# Reshaping a minibinder's interface with a UspA domain-containing protein

Target, a UspA domain-containing protein from Euthyneura: MSTPPRKILIAMDGSKHSDYAFDWYVKYFYKDKDDVLIAYCSEHAGLLTAPFQAPASSAVSRMVREEEMDSASALSQFQKKLQNAGIKGNVIRLSGGKPGEVIVKASEEHKVDMIITGTRGLGTIRRTLMGSVSQYVVHHASCPVLVVRQ

Starting minibinder, 68 residues: MSLEEQIEKAREALEEAIKEGRKYVVFILDDDDDDDDDELFAKLILKELKENGDDGDFDVEFFFIKDN

Predicted complex (target, then binder):
């Protein structure tokens, strides 16, 4: 009986930290037939999920168009990362809440086997050594979590 | 211990946790400028997790891996 494919969620926000975590997974943790779900949560996700906008001002309209273009570019870049690595998978954009919360929710909805996240190096002992997203995921995910710190 | 052995142990730990469906957290700490305090970083992360967590029980393991 063949081993069933693992479903891996990789949290990415376009930062170098999340890129490092993805590259580490590809180099050292990838297992043949892994099904990868890149979960992208942009910093302006709330702007795109608003069900209505204030009267269309040129400034508000410009901000919405810029976020749409930035999100499309990021999705294309992540899809290329999967293609270049030869990995089966998809990229989804998450919205509608705080990044850690939407990542955990997506992991449950997609029934992933594991979440991979990077961390932010704050460089101070008296401050958090983990970013708020990775800390939330570690505390609230119900599946294994791999945290990669550069 | 060699880089390859540490990576294999990390893989095995994660695959076992996936099979059991249990919560398990693995940290890969990739620090090229080996400060002598890798163990200190792990202790500080554990302290931070306990200070910010409620009563969740989950295992945590650290691997100190240098990627050349």
């Amino acid at each position: 009986m063949s081993t069933p494919p693992r479903k891996i969620l990789i949290a990415m926000d376009g930062s170098k930290h999340s890129d490092y975590a993805f590259d580490w997974y590809v180099k050292y943790f990838y297992k043949d037939k892994d099904d990868v779900l890149i979960a992208y949560c942009s910093e302006h996700a709330g702007l795109l999920t608003a069900p209505f906008q204030a009267p269309a001002s040129s400034a508000v309209s410009r901000m919405v168009r810029e976020e749409e273009m930035d999100s499309a570019s990021a999705l294309s870049q992540f899809q290329k990362k999967l293609q270049n690595a030869g990995i089966k998978g998809n990229v989804i954009r998450l919205s509608g809440g705080k990044p850690g919360e939407v990542i955990v929710k997506a992991s449950e909805e997609h029934k992933v086997d594991m979440i991979i996240t990077g961390t932010r190096g704050l460089g101070t002992i008296r401050r958090t050594l983990m970013g708020s997203v990775s800390q939330y995921v570690v505390h609230h995910a119900s599946c294994p979590v791999l945290v990669v710190r550069q | 211990m060699s880089l390859e052995e540490q990576i294999e142990k990390a893989r095995e730990a994660l695959e076992e946790a996936i099979k059991e469906g249990r919560k398990y957290v693995v940290f890969i700490l990739d620090d090229d400028d080996d400060d002598d305090d890798d163990e200190l970083f792990a202790k500080l992360i554990l302290k931070e997790l306990k200070e910010n967590g409620d009563d969740g029980d989950f295992d945590v393991e650290f691997f100190f891996i240098k990627d050349n």

The site centered on the target's strand from Val145 to Arg149, which paired with the binder's first strand through backbone hydrogen bonds. On one side, the binder's first helix met target Tyr28, Phe29 and Met114. On the other, its second helix met target Leu129, Met130, Gln135 and His139.

All structures and binding outcomes here were computed from models of the complex, not measured. Each mutant was built on and compared with the baseline, the best design up to that point. Mutations were always in the binder, and residues belong to the binder unless assigned to the target.

## Mutant 1

Changing Lys23 to Arg, Val26 to Gln and Glu48 to Gln was predicted to destabilize the complex greatly. The mutant had no reliable docked position, so its contacts could not be read. In the baseline, Val26 sat in the paired strand against target Leu146, while Lys23 and Glu48 hydrogen-bonded to target backbone. A polar amide may have suited the greasy surroundings of position 26 poorly, although any of the three mutations could have contributed.

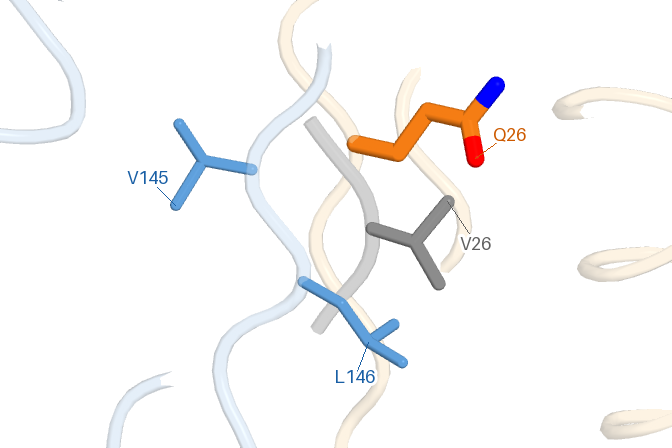
Val26 to Gln beside target Val145 and Leu146, with the old side chain in gray, the new one in orange and target residues in blue. Dashes in these pictures mark polar contacts in a single prediction; the text counts only contacts that most of the models share.

## Mutant 2

Ile28 to Trp, Glu48 to Met and Ile65 to Trp left predicted stability about the same. Trp28 kept the strand pairing and the packing on target Trp24 and Val148, but lost target Leu146. Met48 traded backbone hydrogen bonds for packing on target Met130 and Gln135. Position 65, in the second strand, had no lasting target contact either way. The extra hydrophobic bulk brought no net benefit, and the baseline stayed.

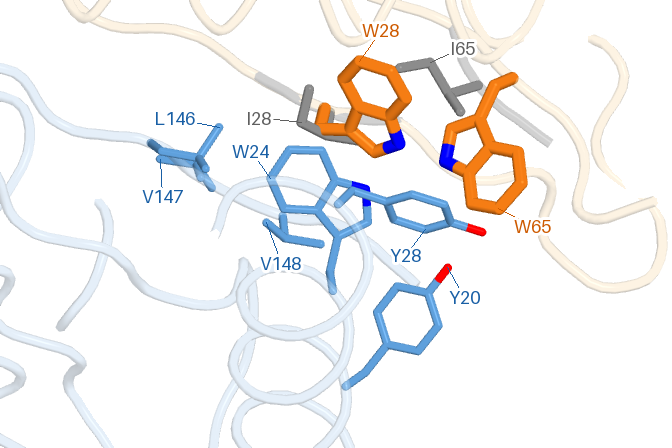
Ile28 to Trp and Ile65 to Trp, with target Tyr20, Trp24, Tyr28 and Leu146 through Val148.

## Mutant 3

Together, Val26 to Ala, Asp37 to Glu and Glu48 to Gln were predicted to stabilize the complex, and all were carried forward. Ala26 gave up packing on target Leu146 but kept its backbone bonds to target Val145 and Val147. In the second helix, Gln48 shifted from the target's 128–130 loop to target Gln135, while position 37 remained without a steady contact. Elsewhere, Asp30 gained packing on target Trp24 and Lys23 lost hydrogen bonds.

These contacts did not clearly explain the gain. Since Gln48 was also in mutant 1, suspicion there moved toward its other mutations.

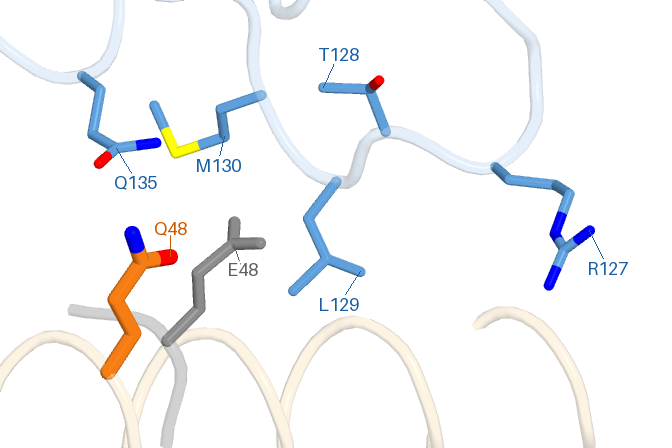
Glu48 to Gln, with target Arg127 through Met130 and Gln135.

## Mutant 4

A large destabilization was predicted for Phe27 to Arg with Asp38 to Thr, and no convincing binding arrangement emerged. Phe27 had extended from the paired strand onto target Met130 and Val147, whereas Asp38, in the second helix, had no steady contact. The likelier cause was putting a charge into that hydrophobic patch, where it would shed water with little compensation.

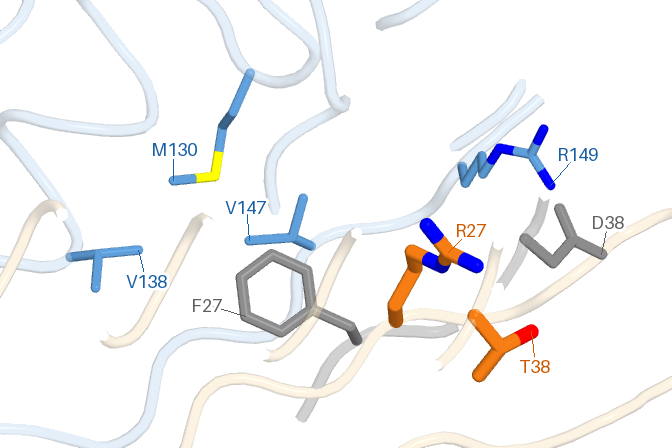
Phe27 to Arg and Asp38 to Thr, with target Met130, Val138, Val147 and Arg149.

## Mutant 5

Leu3 to Arg and Phe41 to Tyr were predicted to stabilize the complex, giving a new baseline. Near the start of the first helix, Leu3 had only grazed target Tyr28; the longer Arg3 packed against it and formed a hydrogen bond. In the second helix, Tyr41 preserved the packing on target Leu129 and Arg149 and added a hydrogen bond to the backbone of target Leu129.

Each mutation added a polar contact without sacrificing its own packing, which plausibly outweighed losses elsewhere, such as Asp30's side-chain contacts with target Tyr20.

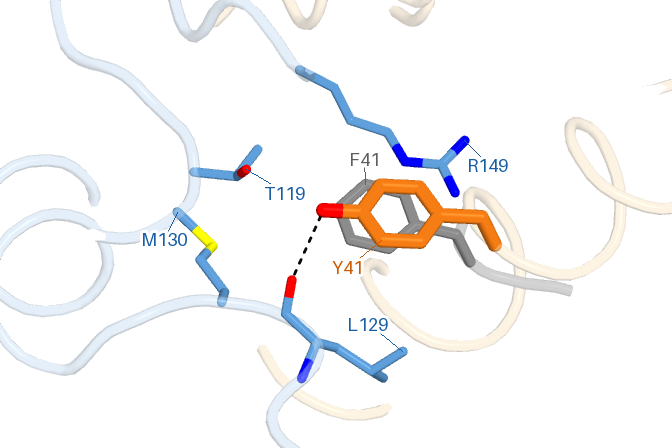
Phe41 to Tyr, with target Thr119, Leu129, Met130 and Arg149.

## Mutant 6

Combining Ala26 to Ser with Gln48 to Trp was predicted to destabilize the complex severely, leaving its geometry uncertain. Serine brought a hydroxyl into the nonpolar setting of the paired strand. Tryptophan replaced a side chain that now hydrogen-bonded to target Gln135 with a much bulkier one. Either an unsatisfied polar group or crowding could have been responsible.

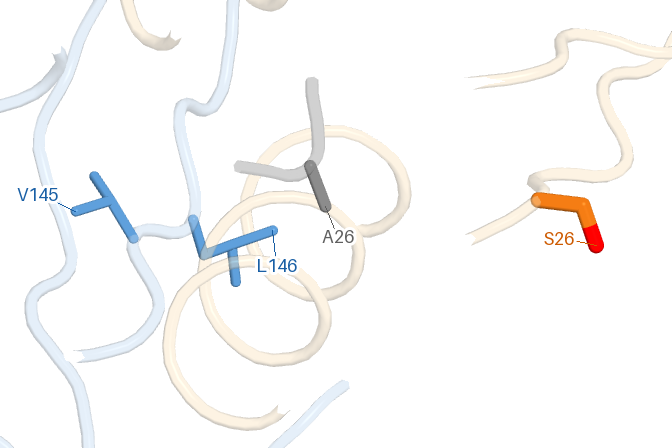
Ala26 to Ser, laid onto the earlier design's pose, with target Val145 and Leu146.

## Mutant 7

With Ala26 to Arg and Asp38 to Asn, the prediction was a strongly destabilized complex, and the binder could not be placed dependably. In the current baseline, Asp38 formed a salt bridge with target Arg149, which neutral asparagine could not reproduce. Arg26 meanwhile put a charge near target Leu146. Gln, Ser and Arg at position 26 had each accompanied a large loss, suggesting that it needed a nonpolar side chain.

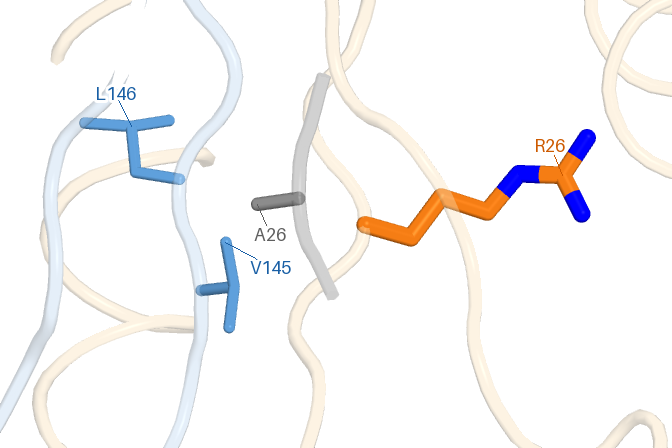
Ala26 to Arg, with target Val145 and Leu146.

## Mutant 8

Lys23 to Asn, Ile28 to Pro and Leu44 to Glu were predicted to destabilize the complex sharply, with no trustworthy bound structure. Ile28 had paired with the backbone of target Val147 and Arg149, and proline, lacking an amide hydrogen, fits such pairing badly. Glu44 introduced a charge where leucine had packed on target Leu129, and Asn23 shortened a side chain that had reached the backbone of target His139. Their effects could not be separated.

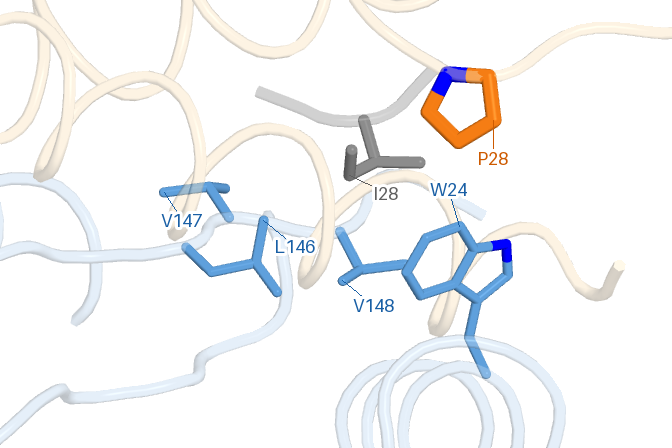
Ile28 to Pro, laid onto the earlier design's pose, with target Trp24 and Leu146 through Val148.

## Mutant 9

Predicted stability was essentially unchanged by two loop mutations, Lys23 to Leu and Phe58 to Met. Leu23 exchanged the hydrogen bond to target His139 for packing on target Ser142, and Met58 covered target Val138 as phenylalanine had. Val25 also gained packing on target Val145. Neither original side chain appeared indispensable, but the baseline was retained.

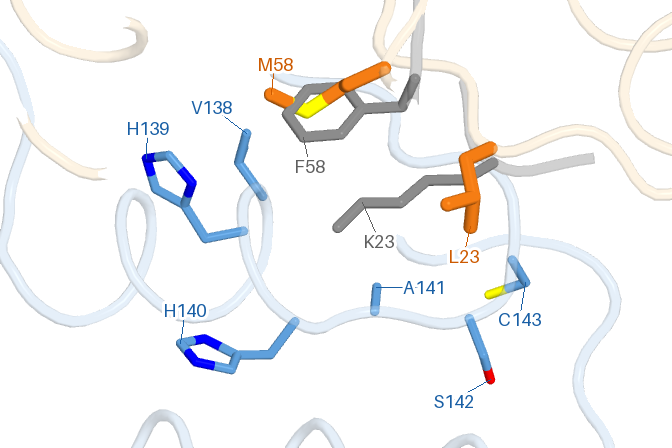
Lys23 to Leu and Phe58 to Met, with target Val138 through Cys143.

## Mutant 10

The combination of Arg11 to Lys, Ala17 to Val and Lys23 to Ile was predicted to destabilize the complex heavily, and yielded no credible docking. In the first helix, Arg11 had hydrogen-bonded to the backbone of target Tyr28, and Ala17 had rested against target Pro144. Valine may have crowded that spot, and it favors helices less than alanine does. Losing the Lys23 hydrogen bond seemed an insufficient explanation, given mutant 9.

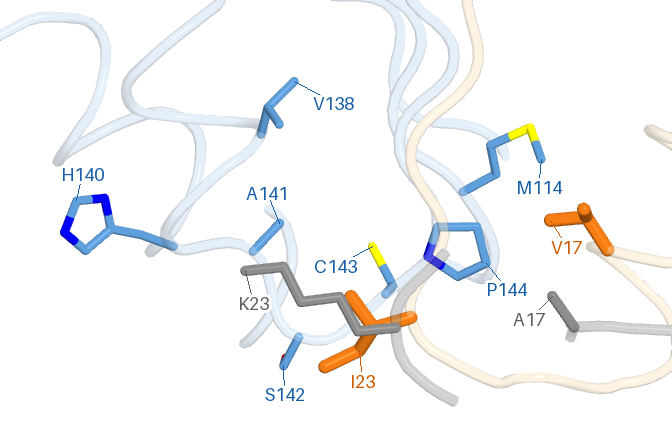
Lys23 to Ile and Ala17 to Val, with target Met114, Val138 and His140 through Pro144.

## Mutant 11

Ala26 to Leu with Asp30 to Gly was predicted to destabilize the complex. Leu26 restored packing on target Leu146 and kept the strand pairing. At the end of that strand, however, Asp30 had hydrogen-bonded to target Tyr20 and Trp24 and packed on the latter, and Gly30 held none of these contacts. That loss, perhaps with glycine's added flexibility, may have masked any benefit from leucine.

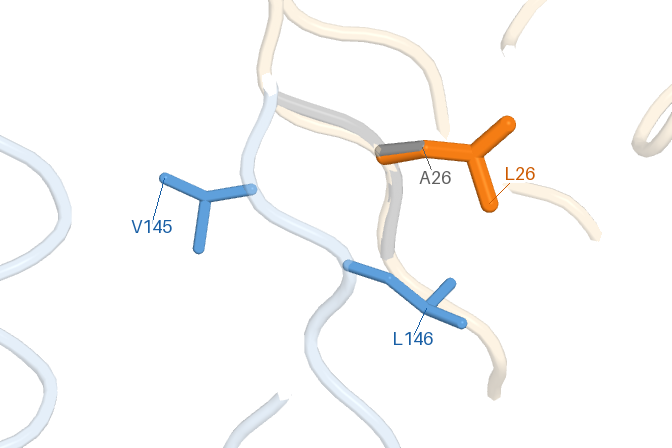
Ala26 to Leu, with target Val145 and Leu146.

## Mutant 12

Destabilization was the prediction for Glu15 to Val with Ile45 to Tyr. Glu15 had formed salt bridges from the first helix to target Arg6 and Lys31, whereas the short, uncharged valine merely brushed target Arg6 and Phe29. In the second helix, Tyr45 kept contact with target Met130 but lost target Leu129. Both the missing charge pairing and the reduced packing could have mattered.

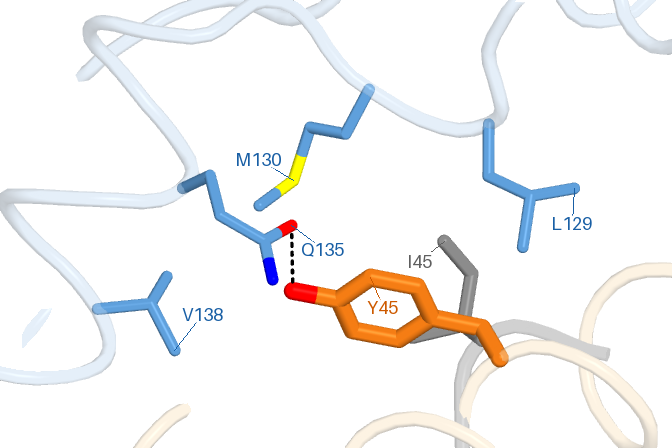
Ile45 to Tyr, with target Leu129, Met130, Gln135 and Val138.

## Mutant 13

Ala26 to Met, Leu29 to Val and Asp31 to Ser were predicted to stabilize the complex and entered the baseline together. Met26 kept the strand pairing and packed on both target Leu146 and Phe29, the latter a contact that valine, alanine and leucine had not made. Val29, further along the strand, still packed on target Arg149, while Ser31, in the following loop, gave up a salt bridge to it. Gln48 gained a hydrogen bond to the backbone of target Met130.

Methionine's long, flexible, nonpolar side chain offered the most natural explanation, though it was not tested alone.

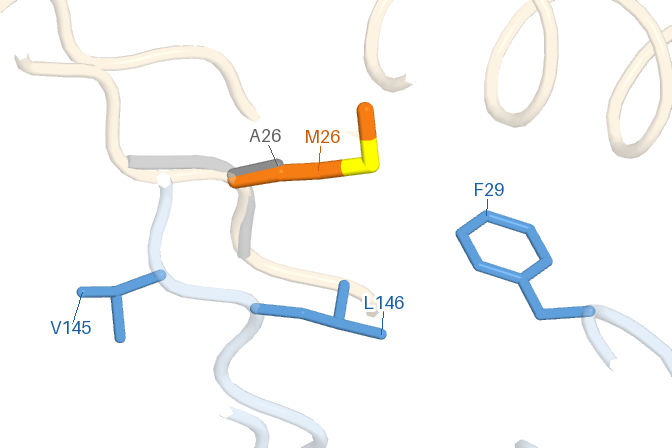
Ala26 to Met, with target Phe29, Val145 and Leu146.

## Mutant 14

Asp30 to Gly, Leu44 to Phe and Leu49 to Ala were predicted to destabilize the complex by a wide margin. Gly30 made a backbone bond to target Arg149 but lost target Trp24. In the second helix, Phe44 still packed on target Leu129, while Ala49 scarcely reached target His139, which leucine had held. Met26 also lost target Phe29, and Asp33 lost its salt bridge to target Arg149. Trimming side chains in two separate regions probably loosened the wider interface.

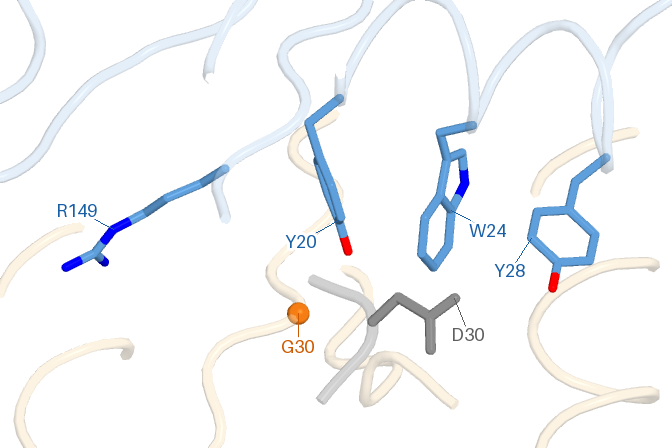
Asp30 to Gly, with target Tyr20, Trp24, Tyr28 and Arg149.

## Mutant 15

Pairing Arg11 to Lys with Met26 to Ala was predicted to destabilize the complex. Lys11 still packed on target Phe29 but lacked arginine's hydrogen bond to the backbone of target Tyr28. Ala26 retained only its strand pairing, losing target Phe29 and Leu146. This fitted a useful role for methionine, although Lys11, also present in mutant 10, could have shared the blame.

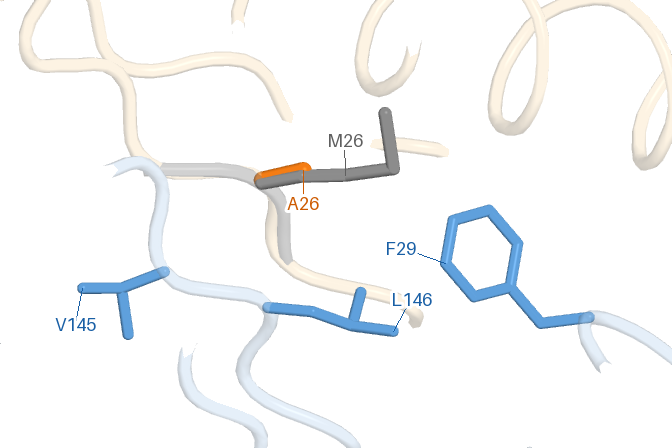
Met26 to Ala, with target Phe29, Val145 and Leu146.

## Mutant 16

For Arg3 to Phe, Asp30 to Val and Gly56 to Asp, the models predicted a destabilized complex. Phe3 packed on target Trp24 and Tyr28, and Val30 on target Tyr20 and Trp24, but both lost their predecessors' side-chain hydrogen bonds. Asp56, in a loop, made only glancing contact with target His139. The contact between Met26 and target Phe29 disappeared, as did the Asp33 salt bridge. Added hydrophobic packing apparently did not make up for these losses.

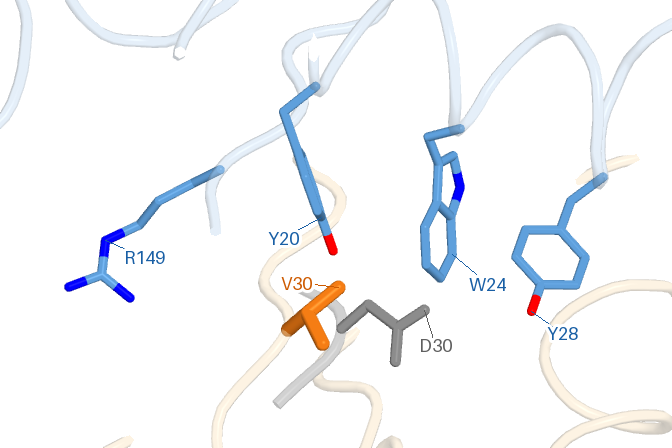
Asp30 to Val, with target Tyr20, Trp24, Tyr28 and Arg149.

## The final design

Mutant 13 was the best design, with a confidently modeled interface and a complex predicted to be far more stable than the starting one. It differed from the start by Leu3 to Arg, Val26 to Met, Leu29 to Val, Asp31 to Ser, Asp37 to Glu, Phe41 to Tyr and Glu48 to Gln.

Final sequence: MSREEQIEKAREALEEAIKEGRKYVMFIVDSDDDDDEDELYAKLILKQLKENGDDGDFDVEFFFIKDN

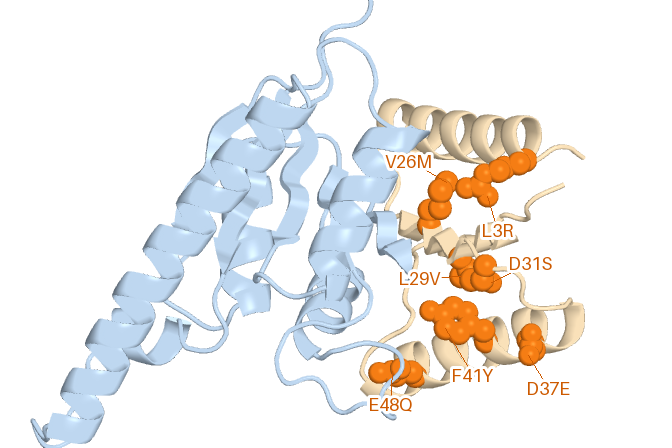
The final complex, with the target in pale blue, the binder in pale orange and side chains that differ from the start as orange spheres.

## What this target wants

Because mutations came in groups, the preferences at single positions remained inferences. The predictions favored an intact binder strand paired with target Val145, Val147 and Arg149, carrying nonpolar side chains: Met26 reaching target Phe29 and Leu146, Phe27 on target Met130 and Val147, and a hydrophobic residue at 28 against target Trp24 and Val148. On the second helix, they favored Tyr41, Leu44 and Ile45 around target Leu129, and Leu49 against target His139.

Around this core, the predictions favored well-placed polar groups: Arg3 and Arg11 at target Tyr28, Glu15 between target Arg6 and Lys31, Asp30 at target Trp24, and Gln48 by target Met130 and Gln135. They argued against polar or charged residues at 26 and 27, proline in the paired strand, added bulk at 17, trimming 30 or 49, and trading the hydrogen bonds of 3 and 30 for hydrophobic contact.